# Side-chain changes in an antibody Fv modelled against a Fusarium RanBP2-type domain

A tryptophan in a proline- and glycine-rich loop was the most distinctive residue of the site on the target, a RanBP2-type domain-containing protein from the Fusarium solani species complex. Binding was never measured; all structures and effects came from computational prediction.

Target sequence: MTSVIRGDHTHWACPLPLPGWPGIKCDQGNDMSTEYCKNCKQKRAVKAKALNRNGDKIGKLAEITAGGEELWDYS

Starting Fv: VH: EVKLVESGGDLVKPGGSLKLSCAASGFLLFLYPISWVRQTPDKRLEWVATIGNSPDSIYYPDSVKGRFTISRDNAKNTLYLQMSSLKSEDTAMYYCARGRKLTRGPFEYWGQGTTVTVSS VL: DIELTQSPSSLTVTAGEKVTMSCKSSQSLYVSYYKKNALTWYQQKPGQPPKLLIYWASTRASGVPDRFTGSGSGRDFTLTISSVQAEDLAVYYCQNSSPTYLTFGAGTKLELK

Modelled complex:
């Protein structure tokens, strides 16, 4: 796991339940420059998918430290 | 400009199979949930499939579950609907549709549709 | 399953008249988190795909004229056209726009004399 963002990590998919419909996953794709999901408005959370520019999953957000540092798992 | 173009509609016999395509332009397909909606000859609209970014973000109504498979090719920016075990009630104009911003419906963007006819 | 019943099935009116049509849901469409109802209206003109008209029961989509008004809550919804114009010839559909199971009403056909 690393705090260093891979150069091909351009997007992320929201892992959280959709507000108002908790049985439904949000799954919105977002640009990495955006910390809040453009669909559900929730902050990027653990289990967010790391996506490249082709939409391939290249990893996941594994941990957020107490200081707010994101640790990504690209394995 | 967001644009959706369906293709692959044809005349098929009951029990047959057909694969529809929806070419997207003006946006990256994988960033949005995308749906297929059909309109039967009596002008009724029926949602038939939705795909998001993960396997647990694929949804079907009971009427097509097990017979239809939604998929996409992100490199080609193209959505697919694989239909099998076709029935006469599957006769319809098939649209691909994208939600307004981020939701599965309401649908702001629609293609022009492709016609599937299931007949003996 | 959420069923939507639209009435009447068709209307014939003169241009300039006020038109009201109904969409009734078998279950409440109120979403407490948003304090809004997940009900959508579409307009479909002959030979065209449906066009988004109103979402969240009462919010007009971009470019939709002020003469179109959505109202209602819970299970009972209304689309009103305050002064019908010739270009409003269409079928109007309501939709349960909850992401769990999307359903459409059968449509109300608007015809002009």
């Amino acid at each position: 796991m690393t705090s260093v963002i891979r150069g091909d990590h351009t997007h992320w998919a929201c892992p959280l339940p959709l507000p108002g419909w908790p049985g439904i996953k949000c799954d919105q794709g977002n640009d990495m420059s955006t910390e809040y999901c453009k669909n559900c408005k929730q902050k990027r959370a653990v289990k967010a998918k790391a996506l490249n520019r082709n939409g391939d999953k290249i990893g996941k957000l594994a941990e957020i430290t107490a200081g707010g540092e994101e640790l990504w798992d690209y394995s | 400009e967001v644009k959706l173009v369906e293709s692959g509609g044809d005349l098929v016999k009951p029990g047959g199979s057909l694969k529809l395509s929806c070419a997207a332009s003006g946006f990256l397909l994988f960033l949005y949930p995308i749906s297929w909606v059909r309109q039967t000859p009596d002008k009724r609209l029926e949602w038939v499939a939705t795909i998001g970014n993960s396997p647990d973000s694929i949804y079907y109504p009971d009427s097509v579950k097990g017979r239809f498979t939604i998929s996409r090719d992100n490199a080609k920016n193209t959505l697919y609907l694989q239909m099998s075990s076709l029935k006469s009630e599957d006769t319809a104009m098939y649209y691909c549709a994208r939600g307004r911003k981020l939701t599965r419906g309401p649908f702001e963007y629609w293609g022009q549709g492709t016609t599937v006819t299931v007949s003996s | 399953d959420i069923e939507l019943t639209q009435s009447p099935s068709s209307l014939t009116v003169t241009a300039g008249e006020k038109v009201t049509m109904s969409c009734k849901s078998s279950q409440s469409l109120y979403v407490s988190y948003y304090k809004k109802n997940a009900l959508t209206w579409y307009q479909q003109k002959p030979g065209q795909p449906p066009k988004l008209l109103i979402y969240w029961a009462s919010t007009r989509a971009s470019g939709v004229p002020d003469r179109f008004t959505g109202s209602g809550s819970g299970r009972d919804f209304t689309l009103t056209i305050s002064s019908v114009q010739a270009e409003d010839l269409a079928v109007y559909y309501c939709q349960n726009s909850s992401p769990t199971y999307l359903t459409f009403g059968a449509g109300t056909k608007l015809e002009l004399k």

Residues are numbered sequentially along each chain, not by an antibody scheme. Binder residues carry VH or VL, and unprefixed residues belong to the target. Initially, VL surrounded W21 and its loop, while VH lay along the D27–G29 strand and reached H11, N39 and the L51–G55 segment. The starting Fv served as the first lead.

## VH K101L

VH K101, in CDR-H3, had no stable contact with the target. With leucine in its place, predicted affinity increased, and the variant became the current lead. The leucine rested against N39, while VL Y33 lost contact with G20. An uncharged side chain probably suited this patch better than a lysine beside the positive K38.

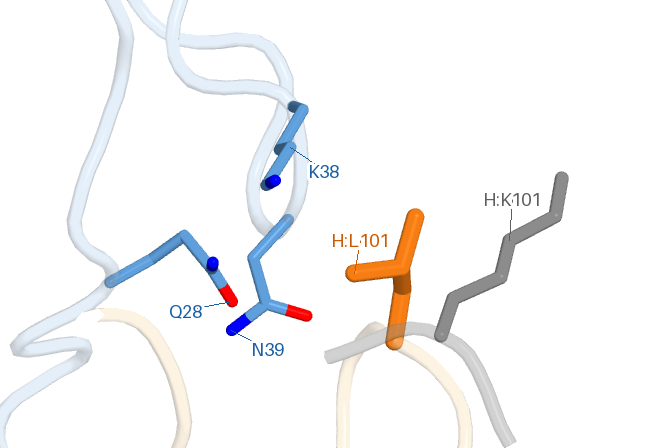
VH K101L near target Q28, K38 and N39, with the old side chain gray, the new one orange and target residues blue. Each close-up shows one of several predicted models, with close polar atoms joined by dashes; some don't hold up in repeat predictions, and the text doesn't count them.

## VL S98G

VL S98, in CDR-L3, touched W21 and hydrogen-bonded to it. Glycine left predicted affinity essentially unchanged and was not adopted. It only grazed W21, and VL P99 lost L18, although VL Y33 regained G20. The serine's hydrogen bond therefore appeared dispensable.

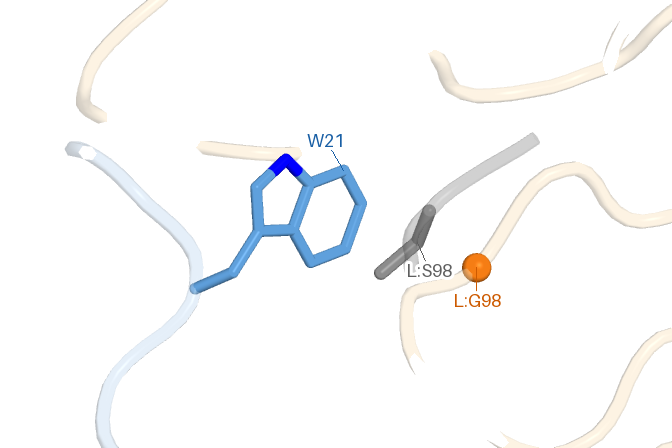
VL S98G beside target W21.

## VH G52H/R104V and VL V31Y/Y33L

VH G52 and VH R104 brushed D27 and I24, respectively. In CDR-L1, VL V31 lay against G20 and W21, and VL Y33 against P19. The variant was predicted to bind more weakly than the current lead. VH H52 met D27, VL L33 covered P19 and G20, and VL Y31 hydrogen-bonded to W21 but left G20. VH Y32 no longer packed against K38, nor VL S98 against W21, suggesting that the added rings disturbed the fit.

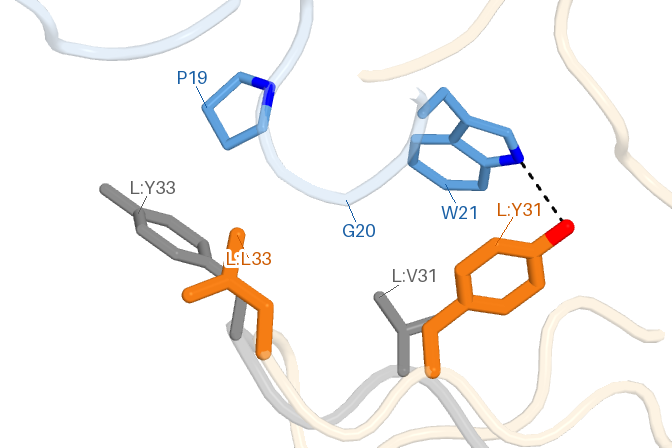
VL V31Y/Y33L with target P19, G20 and W21.

## VH F30L/L31F/S57T

In CDR-H1, VH F30 covered L51, R53, N54 and G55, while VH L31 touched H11 and G29 and made backbone hydrogen bonds with Q28 and G29. VH S57 hydrogen-bonded to D27. Predicted affinity decreased. Threonine preserved the D27 bond, but VH L30 reached only G55, VH F31 lost G29, and VH Y32 lost K38. Swapping the two hydrophobic residues probably put each shape in a space better suited to the other.

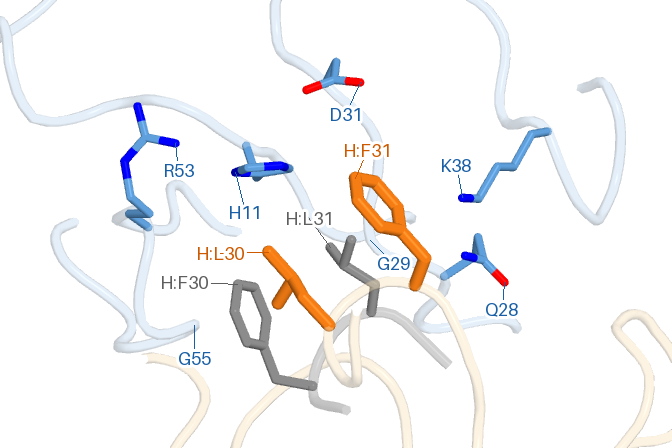
VH F30L/L31F with target residues including H11, Q28, G29, R53 and G55.

## VH F30M/L102A/R104L and VL P99A

VH F30 lay on the L51–G55 segment, the VH L102 backbone bonded to N39, and VH R104 grazed I24. VL P99 touched L18, W21 and I24. This combination was predicted to bind more weakly. The N39 bond, which needs no side chain, survived, but VH M30 retained only G55 and VL A99 lost L18. Reduced packing in both chains was a plausible cause.

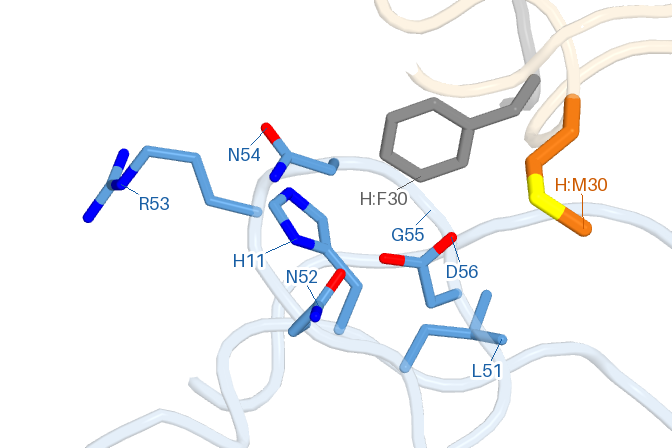
VH F30M with target H11 and the L51–D56 segment.

## VH L31T/G52Y and VL P99A

VH L31 engaged H11, Q28 and G29, VH G52 skimmed D27, and VL P99 sat among L18, W21 and I24. Replacing all three lowered predicted affinity. VH T31 lost H11 and the G29 backbone bond, while VH Y52 and VL A99 made only marginal contacts. The salt bridge from VH D56 to K25 also disappeared. The tyrosine apparently offered little in exchange for the lost nonpolar contacts.

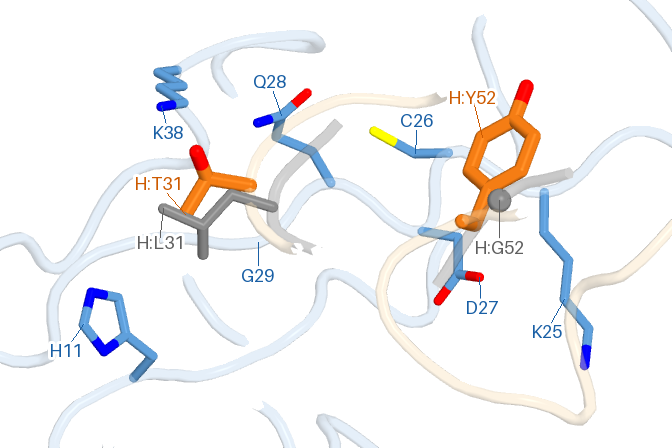
VH L31T/G52Y with target H11, K25–G29 and K38.

## VH G52K/S54K/L101Q

In CDR-H2, VH G52 scarcely reached D27, whereas VH S54 hydrogen-bonded to K25, K49 and, through its backbone, D27. VH L101 rested on N39. The variant was predicted to bind more weakly. VH K52 bonded to the K25 backbone, but VH K54 lost the serine's bonds, VH D56 its salt bridge and VH Q101 most contact with N39. Repulsion between the added lysines and K25 and K49 may have contributed.

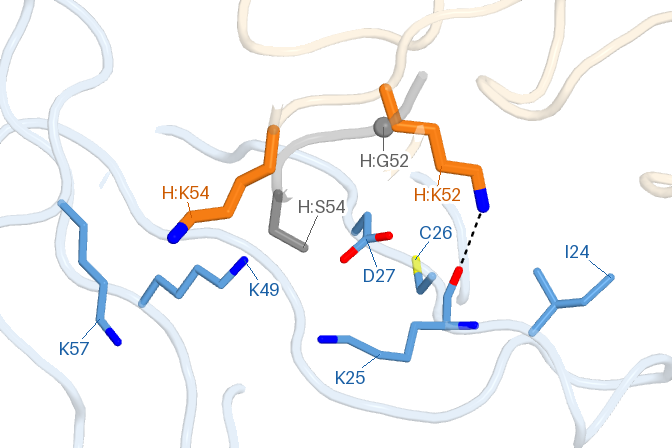
VH G52K/S54K with target residues including K25, D27 and K49.

## VH L28P/N53H and VL Y33D

VH L28 brushed H11, VH N53 lay against A13 and D27 with a backbone bond to the latter, and VL Y33 touched P19. A decrease in predicted affinity followed. VH P28 had no stable contact, and VH H53 kept the backbone bond but shifted its packing to K49 and L51. VL D33 added a hydrogen bond to the G20 backbone. These contacts did not clearly explain the decrease.

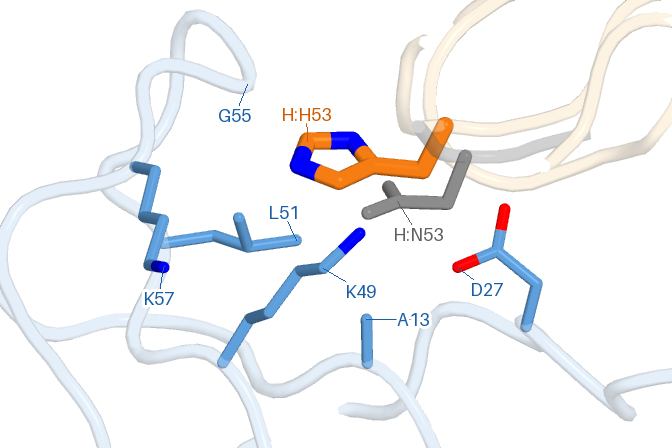
VH N53H with target residues including A13, D27, K49 and L51.

## VH L28R/N53L/D56E/P106S

VH L28 grazed H11, VH N53 contacted A13 and D27, VH D56 paired with K25, and VH P106 had no stable target contact. The variant was predicted to bind more tightly and became the current lead. VH R28 bonded to the R53 backbone, and the unchanged VH R104 to those of K25 and C26. VH L53 held D27, while VH E56 only brushed K25 and VL S98 released W21. The new arginine bonds may have outweighed these losses, although no change was tested alone.

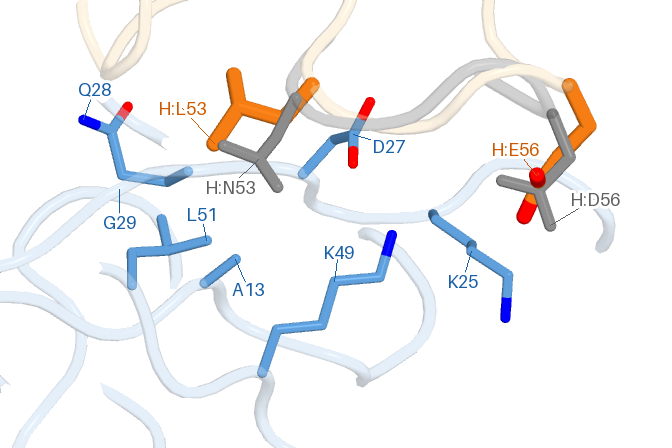
VH N53L/D56E with target residues including A13, K25, D27 and K49.

## VH R28E and VL A38W/W56V

VH R28 bonded to the R53 backbone, VL A38 lightly touched W21, and VL W56, in CDR-L2, packed against that same ring. Predicted affinity stayed about level, so the current lead was kept. VH E28 and VL V56 made no stable contacts, whereas VL W38 settled against W21. Either the new tryptophan compensated or the lost contacts mattered little.

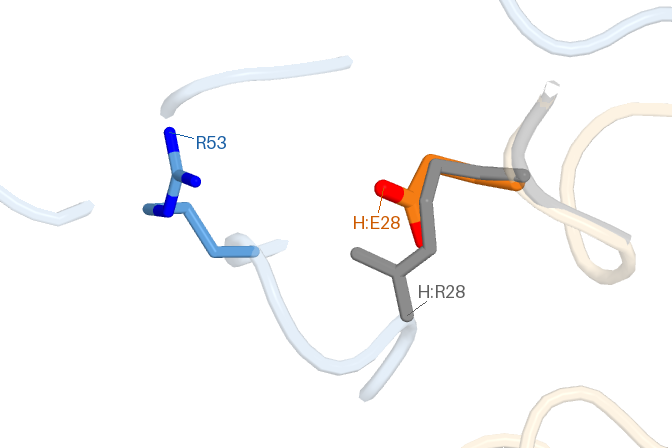
VH R28E beside target R53.

## VH R28W/Y32V and VL V31Y/Y33S

VH R28 bonded to R53, and VH Y32 lay against Q28 and K38, hydrogen-bonding to the lysine. VL V31 and VL Y33 together covered P19–W21. Predicted affinity decreased sharply. VH W28 found no stable partner, VH V32 and VL S33 kept only faint contacts, and VL Y31 touched W21 alone. VH S54 also lost its D27 bonds, and VH F30 lost L51. Removing a contacting tyrosine from each chain probably contributed.

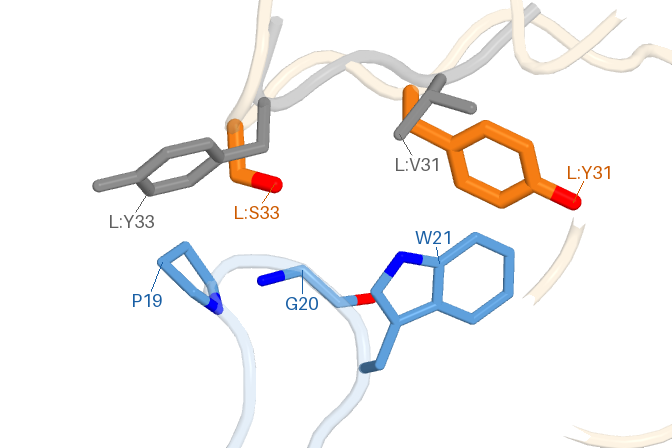
VL V31Y/Y33S with target P19, G20 and W21.

## VH F30R/G52Y/R104P and VL P99W

VH F30 spanned H11 and the L51–G55 segment, VH G52 skimmed D27, and VH R104 bonded to the K25 and C26 backbones. VL P99 touched L18, W21 and I24. The variant was predicted to bind far more weakly. Its placement on the target was too uncertain to assign contacts, so they offered no explanation. Chemically, proline could not have reproduced the arginine's side-chain hydrogen bonds.

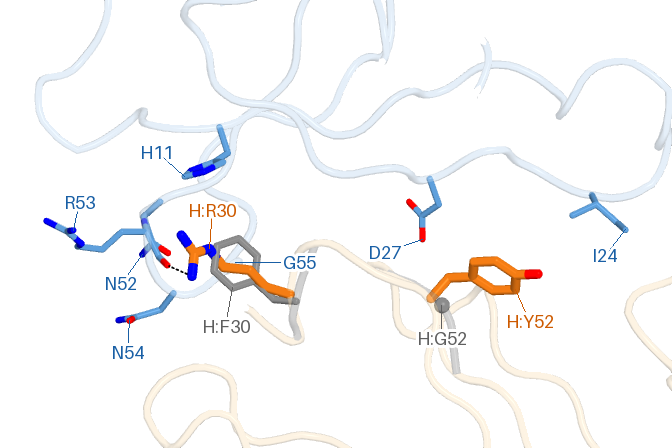
VH F30R/G52Y with target H11, I24, D27 and N52–G55.

## VH F30Q

The VH F30 ring contacted H11, L51, R53, N54 and G55. Glutamine alone produced a large decrease in predicted affinity. It hydrogen-bonded to the R53 backbone and kept N54 and G55, but lost H11 and L51. This isolated change suggested that a polar bond could not replace broad aromatic packing, consistent with the leucine, methionine and arginine variants.

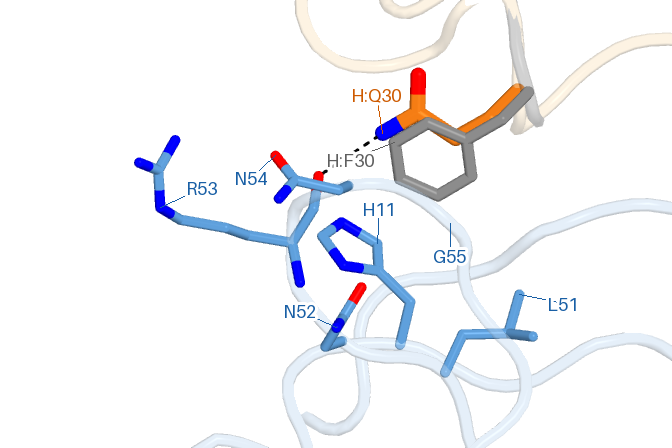
VH F30Q with target H11 and L51–G55.

## VH S54R/E56D/R104I and VL T100Y

VH S54 bonded to D27 through both backbone and side chain, and VH R104 to the K25 and C26 backbones. VH E56 grazed K25, as VL T100 did I24. Together, the changes were predicted to make the Fv bind much more weakly. VH R54 lay against K25 and D27 but kept only the backbone bond, VH D56 had no stable contact, and VH I104 merely brushed N39. Lost hydrogen bonds probably outweighed the new packing of VL Y100 on I24.

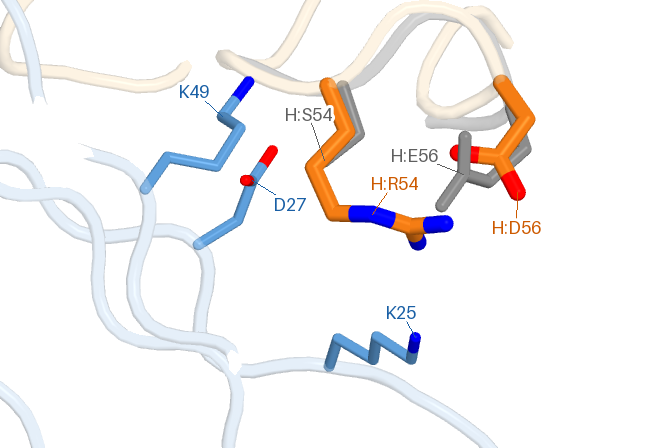
VH S54R/E56D with target K25, D27 and K49.

## VH I34M and VL A38P/T100V

VH I34 had no stable target contact, while VL A38 and VL T100 only just reached W21 and I24, respectively. Predicted affinity increased, making this variant the current lead. VL P38 now packed against W21 and VL V100 against I24, while VH M34 remained out of contact. Closer nonpolar packing around the tryptophan loop was a likely reason, although an indirect effect of the methionine could not be excluded.

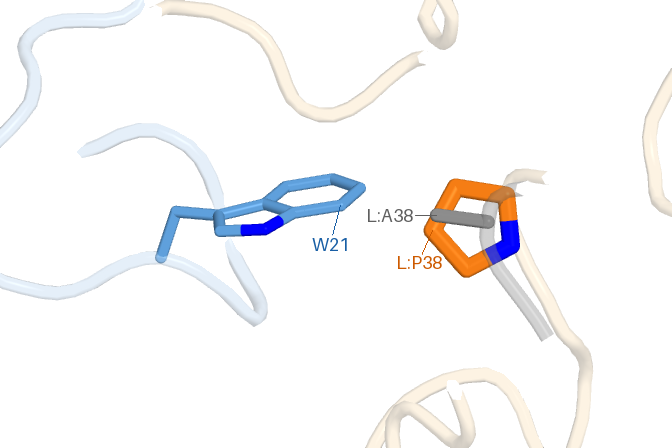
VL A38P beside target W21.

## VH L28R/I34M/N53L/D56E/K101L/P106S and VL A38P/T100V

The best design overall carried these changes. It was predicted to bind far more tightly than the starting Fv, and its interface was modelled with confidence.

Final Fv: VH: EVKLVESGGDLVKPGGSLKLSCAASGFRLFLYPMSWVRQTPDKRLEWVATIGLSPESIYYPDSVKGRFTISRDNAKNTLYLQMSSLKSEDTAMYYCARGRLLTRGSFEYWGQGTTVTVSS VL: DIELTQSPSSLTVTAGEKVTMSCKSSQSLYVSYYKKNPLTWYQQKPGQPPKLLIYWASTRASGVPDRFTGSGSGRDFTLTISSVQAEDLAVYYCQNSSPVYLTFGAGTKLELK

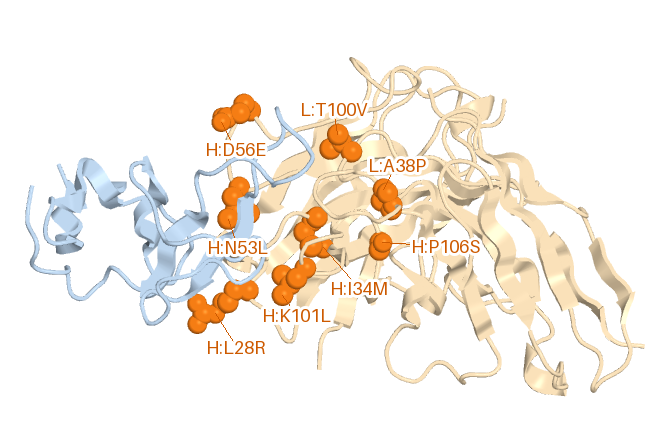
The final complex, with the target pale blue, the binder pale orange and side chains that differ from the start as orange spheres.

The predictions most clearly favored phenylalanine at VH 30, spread across H11 and L51–G55, and leucine over lysine at VH 101, beside K38 and N39. Both preferences were isolated by single changes, whereas the others were inferred from combinations.

Along the central strand, the favored arrangement had VH L31 against H11 and G29, VH Y32 against Q28 and K38, small hydroxyl side chains at VH 54 and VH 57 bonding to D27, and VH R104 bonding to the K25–C26 backbone. Around W21 and I24, the predictions favored compact nonpolar residues (VL V31, VL P38, VL P99 and VL V100), with VL Y33 and VL Y34 over P19. The hydrogen bond from VL S98 to W21 appeared optional.

The predictions disfavored replacing the VH F30 ring, along with combinations that put bulky residues at VH 52 or VL 31, placed positive charge at VH 54, or removed VH R104 or VL P99.